Engineer: The target is an FMN-binding domain-containing protein, with this sequence: MKKLITGIFILGSLTAFAGQFRDGVYRGVFVSGQETQVEVQFKLTDDVISATKYRTLFYKGQDYLKNESLKDQKEKFEAALNSTQGKKIDEALETLYKPEDIPRAGASVRASKIRAAMQNAINNGVYTPDK

The starting minibinder is: SVKEEIRRDIKKMKRRLKDPNLSKKLRKELKFLIMVGKRALADPDMNSNKKQVIADAIAKALAQ

Analyst: All structures and binding outcomes here are a model's predictions about the interface, computed rather than measured.

Engineer: What happens with E29F on the binder?

Analyst: Predicted affinity is lower than for the starting design. Binder E29, in helix 2, rests against target G33, and with phenylalanine there the binder has no reliable placement. A large ring may fit poorly against this target loop, or the glutamate's polarity may matter.

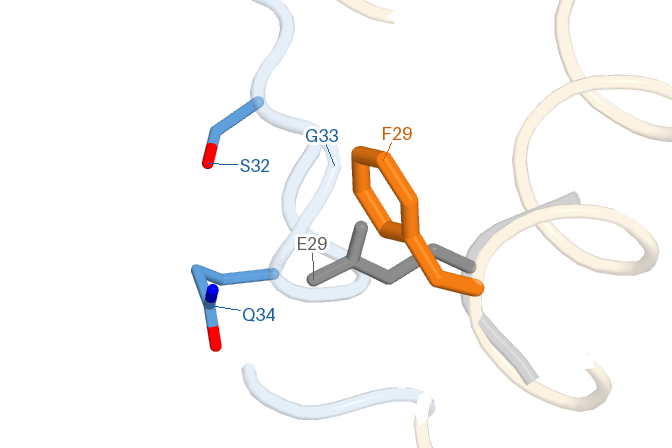
Binder E29F beside target S32, G33 and Q34, with the old side chain gray, the new one orange and target residues blue. Only one of the repeated predictions is pictured each time, with dashes for its possible hydrogen bonds; the discussion ignores those that don't recur across predictions.

Engineer: What about A57P, in helix 3?

Analyst: This variant has lower predicted affinity. The alanine sits against target V31, while the proline variant yields no dependable complex. Proline lacks the backbone hydrogen that a helix uses for hydrogen bonding, so it plausibly distorts helix 3.

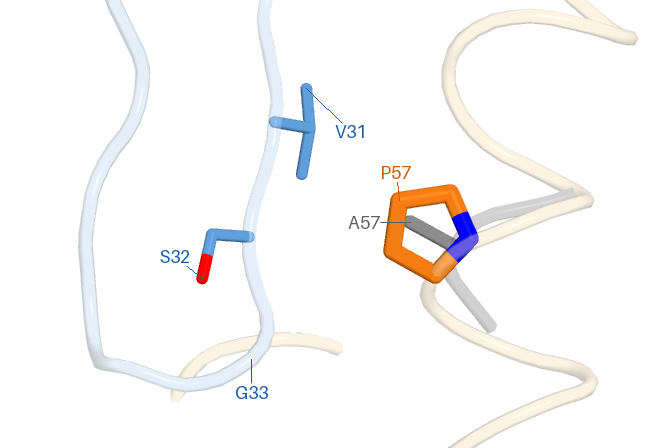
Binder A57P with target V31, S32 and G33.

Engineer: How does F32L fare?

Analyst: It lowers predicted affinity. Binder F32, in helix 2, lies against target E35, T36 and F58. Leucine is still hydrophobic, yet the docking becomes uncertain, which suggests that the ring's broad, flat shape matters.

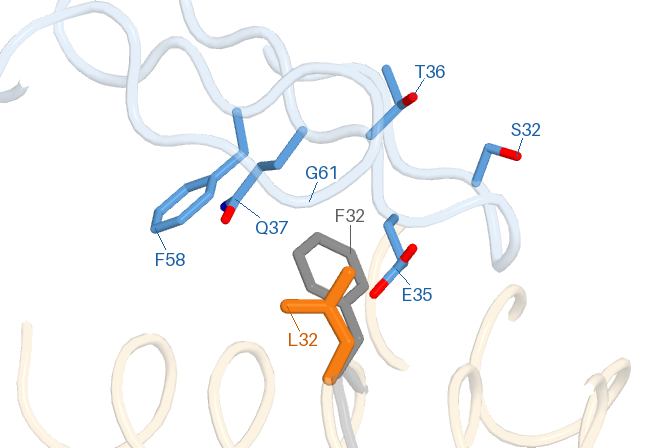
Binder F32L near target E35, T36 and F58.

Engineer: And V53K?

Analyst: Predicted affinity is lower. Binder V53, in helix 3, makes a nonpolar contact with target V29. The lysine variant has no trustworthy arrangement on the target, perhaps because it would have to bury a charge against that valine.

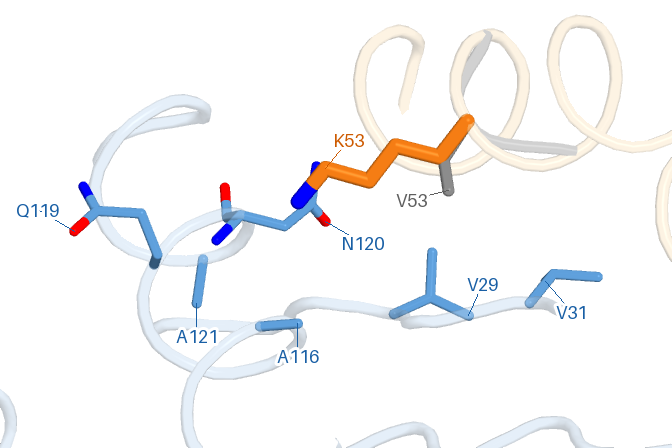
Binder V53K among target V29, V31 and N120.

Engineer: What does F32E do?

Analyst: Predicted affinity comes out lower, and the binder's position is unresolved. Glutamate removes the ring that meets target F58 and would bring a negative charge close to target E35. Either could contribute.

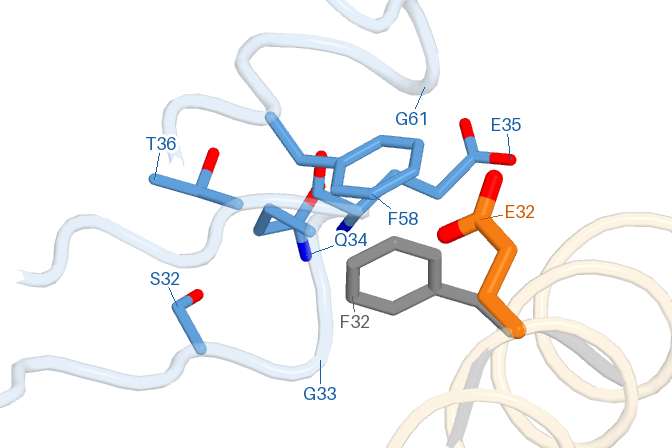
Binder F32E alongside target E35, T36 and F58.

Engineer: How about D43W, in the loop between helices 2 and 3?

Analyst: The result is lower predicted affinity. Binder D43 forms a salt bridge with target R55, though it also lies near the like charge of target E39. Tryptophan gives no clear binding mode. Losing the bridge and adding bulk may cost more than relieving the repulsion gains.

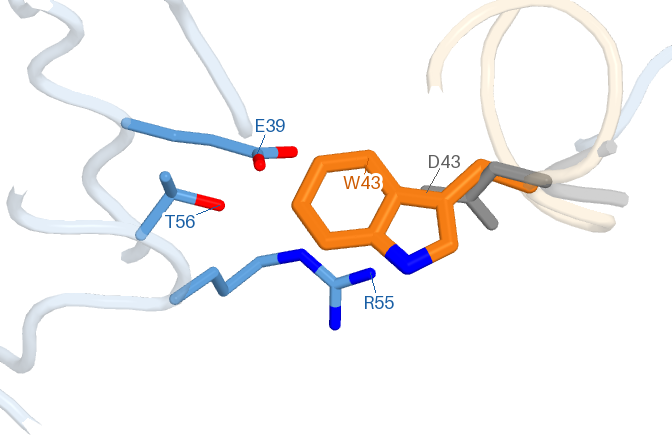
Binder D43W with target E39, R55 and T56.

Engineer: What follows from F32K?

Analyst: Lower predicted affinity, so the starting design is still the running best. Lysine could in principle pair with target E35, but no convincing complex emerges. A flexible, charged chain seems a poor substitute for the ring's packing against target E35, T36 and F58.

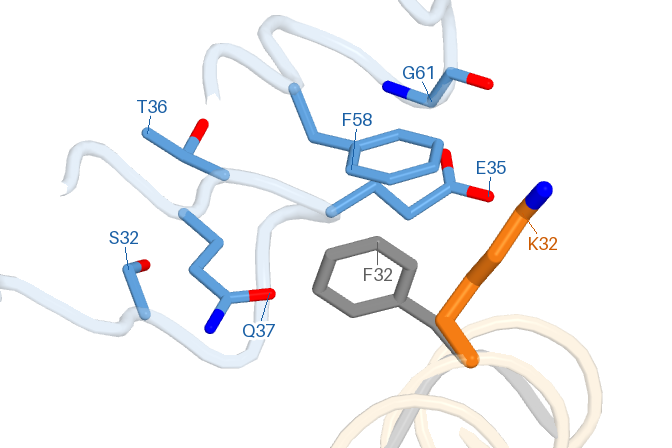
Binder F32K near target E35, T36 and F58.

Engineer: And M46H, in the loop?

Analyst: Predicted affinity is higher, and this variant becomes the running best. The methionine only grazes target E39 and D130, whereas histidine lies against D130 and hydrogen-bonds to it. A polar ring that can donate a hydrogen bond probably suits these acidic neighbours better.

Other contacts shift too. Binder R39 gains a hydrogen bond to target T56, and binder N47 meets target N124. Binder L33 leaves target G33, and binder D45 loses its backbone hydrogen bond to target Y127.

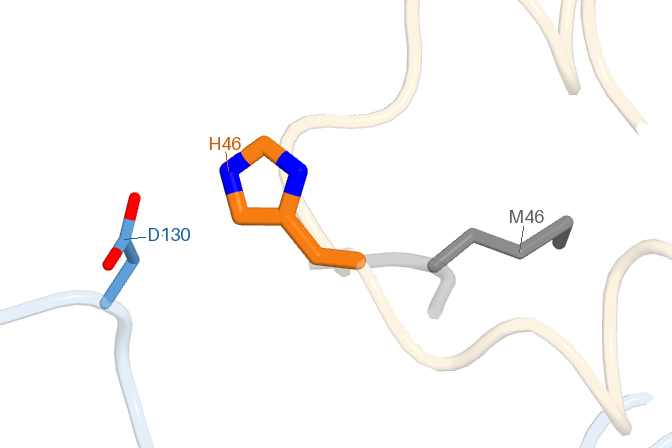
Binder M46H beside target D130.

Engineer: With H46 carried forward, what does F32Y give?

Analyst: Predicted affinity is far lower than for the running best. Tyrosine adds only a hydroxyl to the ring that contacts target E35, T36 and F58, yet the binder can no longer be placed with confidence. The site may lack room or a partner for that polar tip.

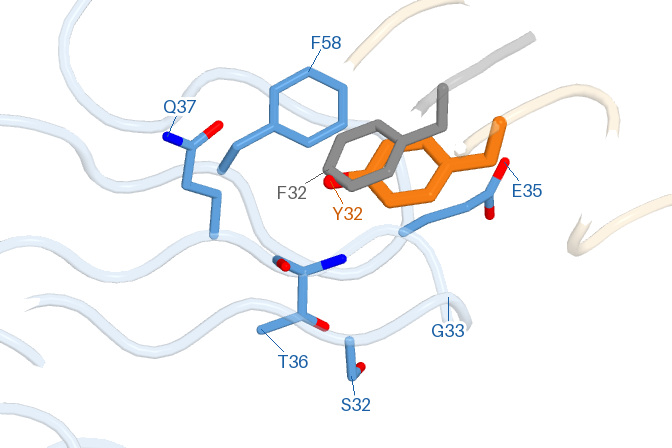
Binder F32Y with target E35, T36, Q37 and F58.

Engineer: And F32A?

Analyst: It makes predicted affinity much lower, with no settled docking. A methyl group cannot span target E35, T36 and F58 as the ring does, so lost packing is the likely cause.

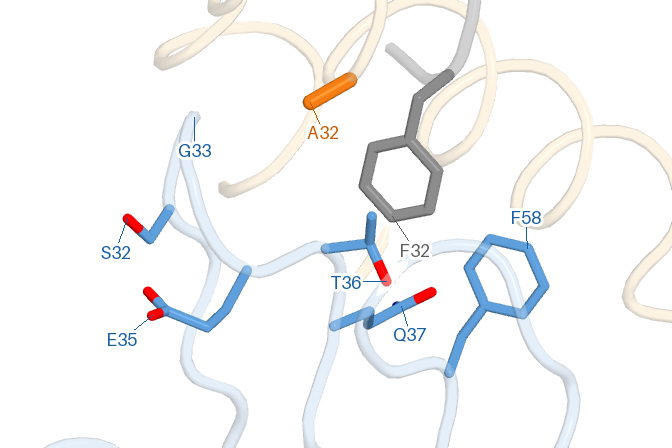
Binder F32A alongside target E35, T36 and F58.

Engineer: What about K28L, in helix 2?

Analyst: Predicted affinity is far lower, and the complex is uncertain. Binder K28 forms a salt bridge with target E35 in the starting design but only brushes it in the running best. Its charge may still help, though so slight a contact doesn't explain so large a drop.

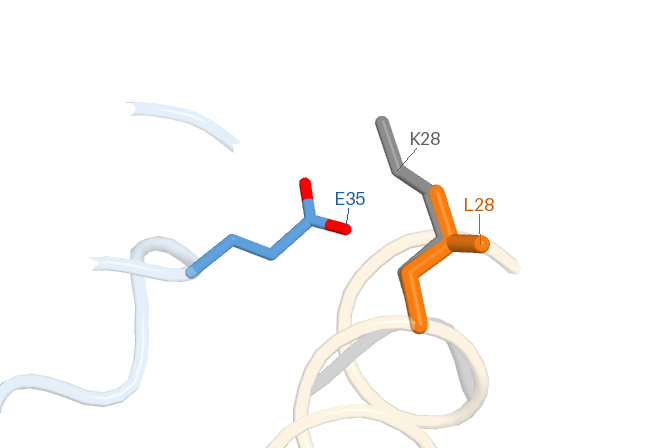
Binder K28L beside target E35.

Engineer: How does K28Y compare with the running best?

Analyst: Its predicted affinity is lower. The lysine's light touch on target E35 gives way to a binder with no reliable position. Both tyrosine and leucine remove the positive charge, which is consistent with an attraction to that glutamate being useful.

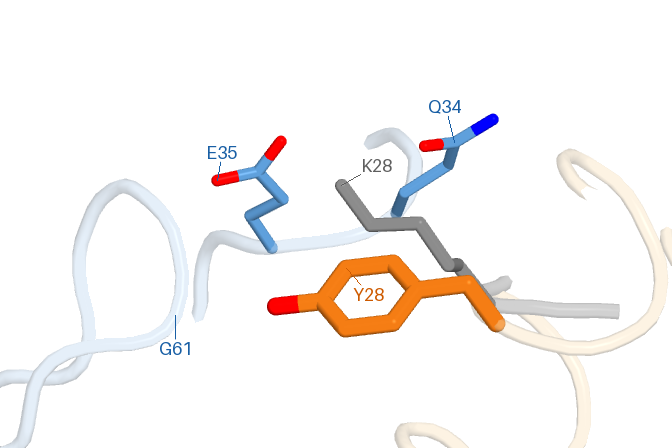
Binder K28Y near target Q34, E35 and G61.

Engineer: What happens with D45L, in the loop?

Analyst: This replacement lowers predicted affinity. Binder D45 forms a salt bridge with target R27 and leans on target Y127, while lying near the negative target E39. Leucine cannot keep the bridge, which may be why the variant finds no well-defined fit.

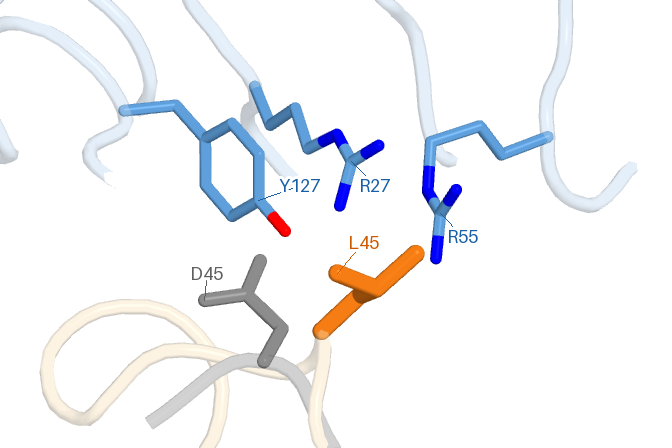
Binder D45L with target R27, R55 and Y127.

Engineer: And A57V?

Analyst: Predicted affinity is far higher, making M46H+A57V the running best. Alanine reaches only target V31, while valine contacts both V31 and S32 of the target. Its extra methyl groups probably fill spare room, without the backbone constraint that proline imposes.

Elsewhere, binder L33 returns to target G33, binder N47 moves from target N124 to T128, and binder N49 hydrogen-bonds to target N124. Binder K50 also no longer sits close to the like charge of target R55, so the benefit may extend beyond local packing.

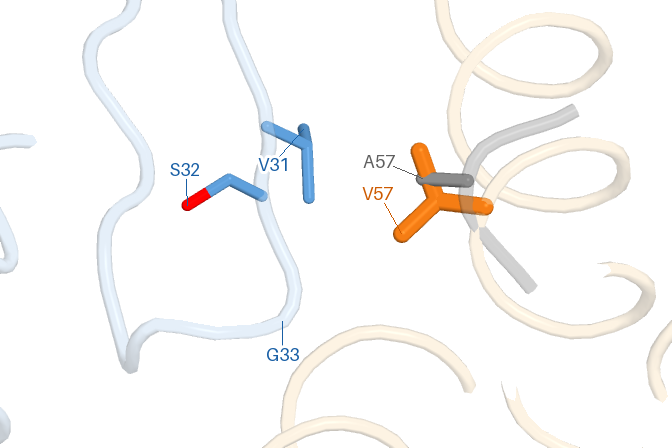
Binder A57V with target V31, S32 and G33.

Engineer: On that background, what does the reversion H46M do?

Analyst: It leaves predicted affinity far lower. Histidine lies against target D130, which methionine scarcely reaches. Binder D45 and N47 lose their packing with target Y127 and T128, and binder N49 loses its hydrogen bond to target N124. Binder K50 again approaches target R55. Although binder S48 gains hydrogen bonding to target D130, the histidine appears to seat this whole stretch better, and it stays.

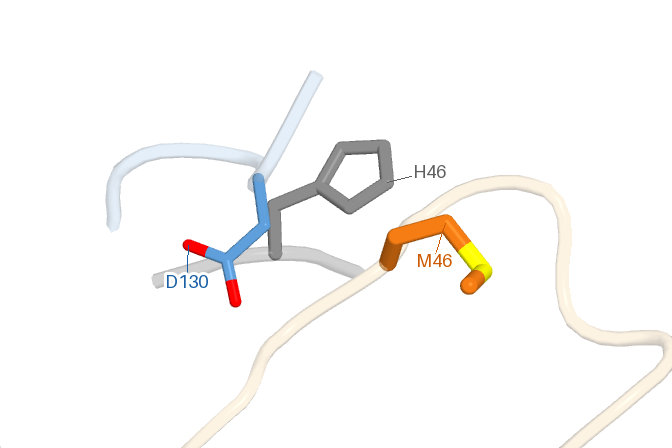
Binder H46M beside target D130.

Engineer: How about M35W, in helix 2?

Analyst: Predicted affinity is lower. Methionine and tryptophan both rest against target F58. Binder R39 gains a hydrogen bond to target Q37, while binder N47 loses its contact with target T128. These exchanges don't clearly explain the decline.

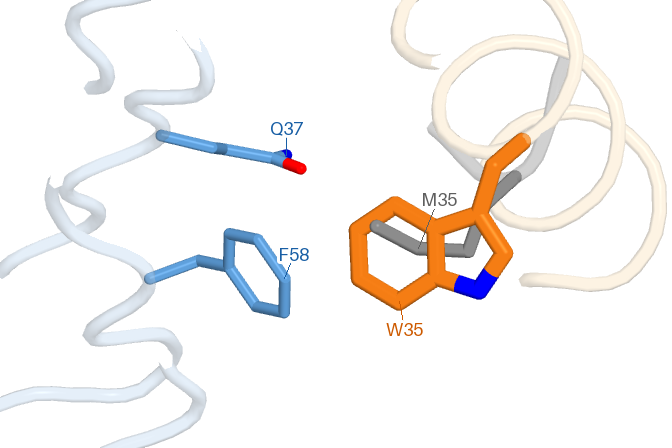
Binder M35W near target Q37 and F58.

Engineer: What does K50E, in helix 3, give?

Analyst: Higher predicted affinity, so it joins M46H+A57V in the running best. The lysine contacts target V29 and forms a salt bridge with target E39. Glutamate keeps the V29 contact, lies against target R27 and bridges to target R55, at the price of a like charge near target E39. With both arginines nearby, this patch seems to prefer an acid on balance.

Binder V36 also gains contact with target V31, binder D43 a salt bridge with target R55, and binder D45 a backbone hydrogen bond to target R27. Packing is lost between binder L33, D45 and N47 and target G33, Y127 and T128, respectively.

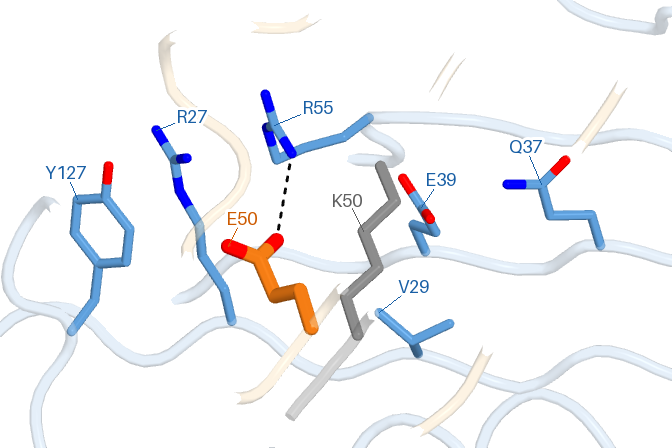
Binder K50E among target R27, V29, E39 and R55.

Engineer: And D45P?

Analyst: That variant's predicted affinity is lower. Binder D45 now makes backbone hydrogen bonds to target R27 and Y127. Proline keeps them, and binder L33 regains target G33, so the contacts don't account for the result. As with leucine here, losing a negative charge near target R27 might matter.

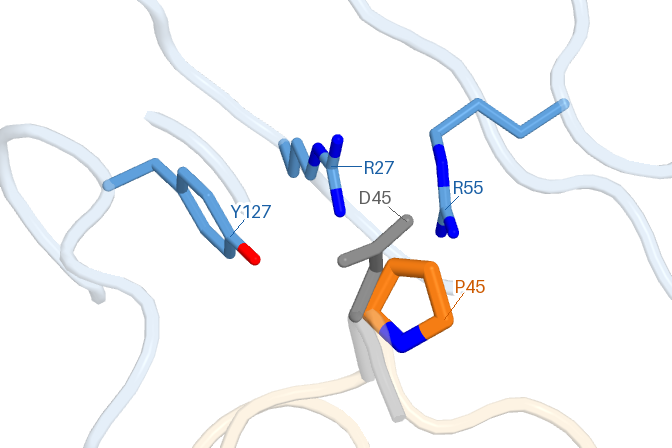
Binder D45P with target R27, R55 and Y127.

Engineer: What does F32K do on the present running best?

Analyst: Predicted affinity is much lower. Lysine still touches target E35 and hydrogen-bonds to the backbone of target S32 and T36, but the ring's packing against target T36 and F58 is gone. Binder M35 loses target F58 as well. The new polar contacts, including a salt bridge from binder E50 to target R27, apparently cannot make up for leaving that aromatic patch.

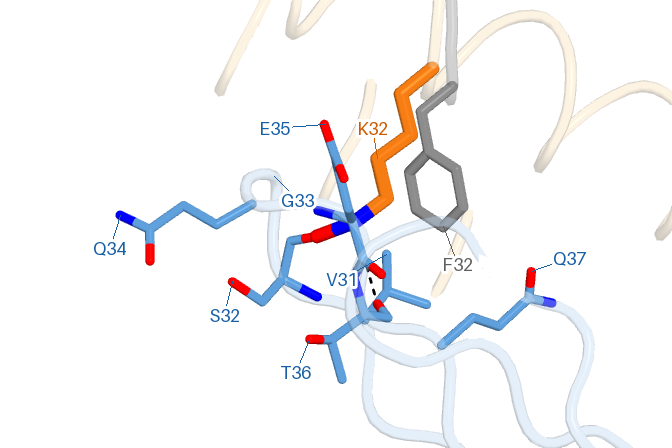
Binder F32K alongside target S32, E35 and T36.

Engineer: Which design comes out best overall?

Analyst: M46H+K50E+A57V, with far higher predicted affinity than the start and a confidently modelled interface. Its sequence is: SVKEEIRRDIKKMKRRLKDPNLSKKLRKELKFLIMVGKRALADPDHNSNEKQVIADVIAKALAQ

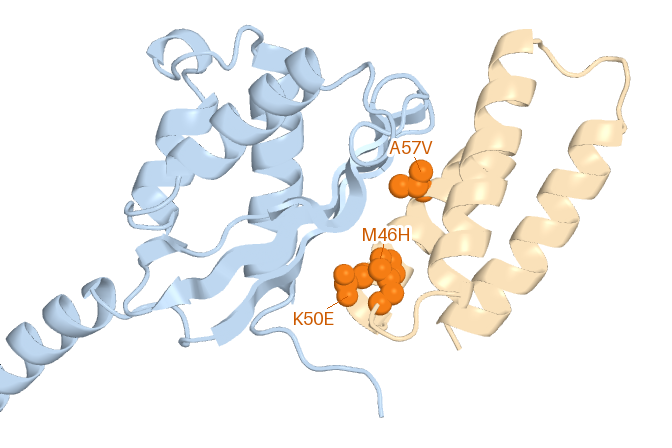
The whole final complex, with the target pale blue, the binder pale orange and the side chains of M46H+K50E+A57V as orange spheres.

Engineer: So what does this target want from a binder?

Analyst: The predictions favor closely fitted nonpolar side chains against the target's strand residues V29, V31 and F58. On the binder, that means F32 and M35 against target F58, V53 against target V29, and V36 and V57 against target V31. Phenylalanine at 32 outperforms every replacement tried, and valine at 57 does far better than alanine.

Beside that core, they favor polar groups matched to the target's charges: acids at binder 43, 45 and 50 near target R27 and R55, and lysine at binder 28 near target E35. Histidine is preferred at binder 46, where it first engages target D130 and, in the final model, hydrogen-bonds to target E39. Binder N47, S48 and N49 line the target stretch from N124 to D130, though no variant tests them.

The predictions disfavor a charge at binder 32, lysine at 53, proline at 45 or 57, uncharged replacements at 28 or 45, and large aromatics at 29, 35 or 43.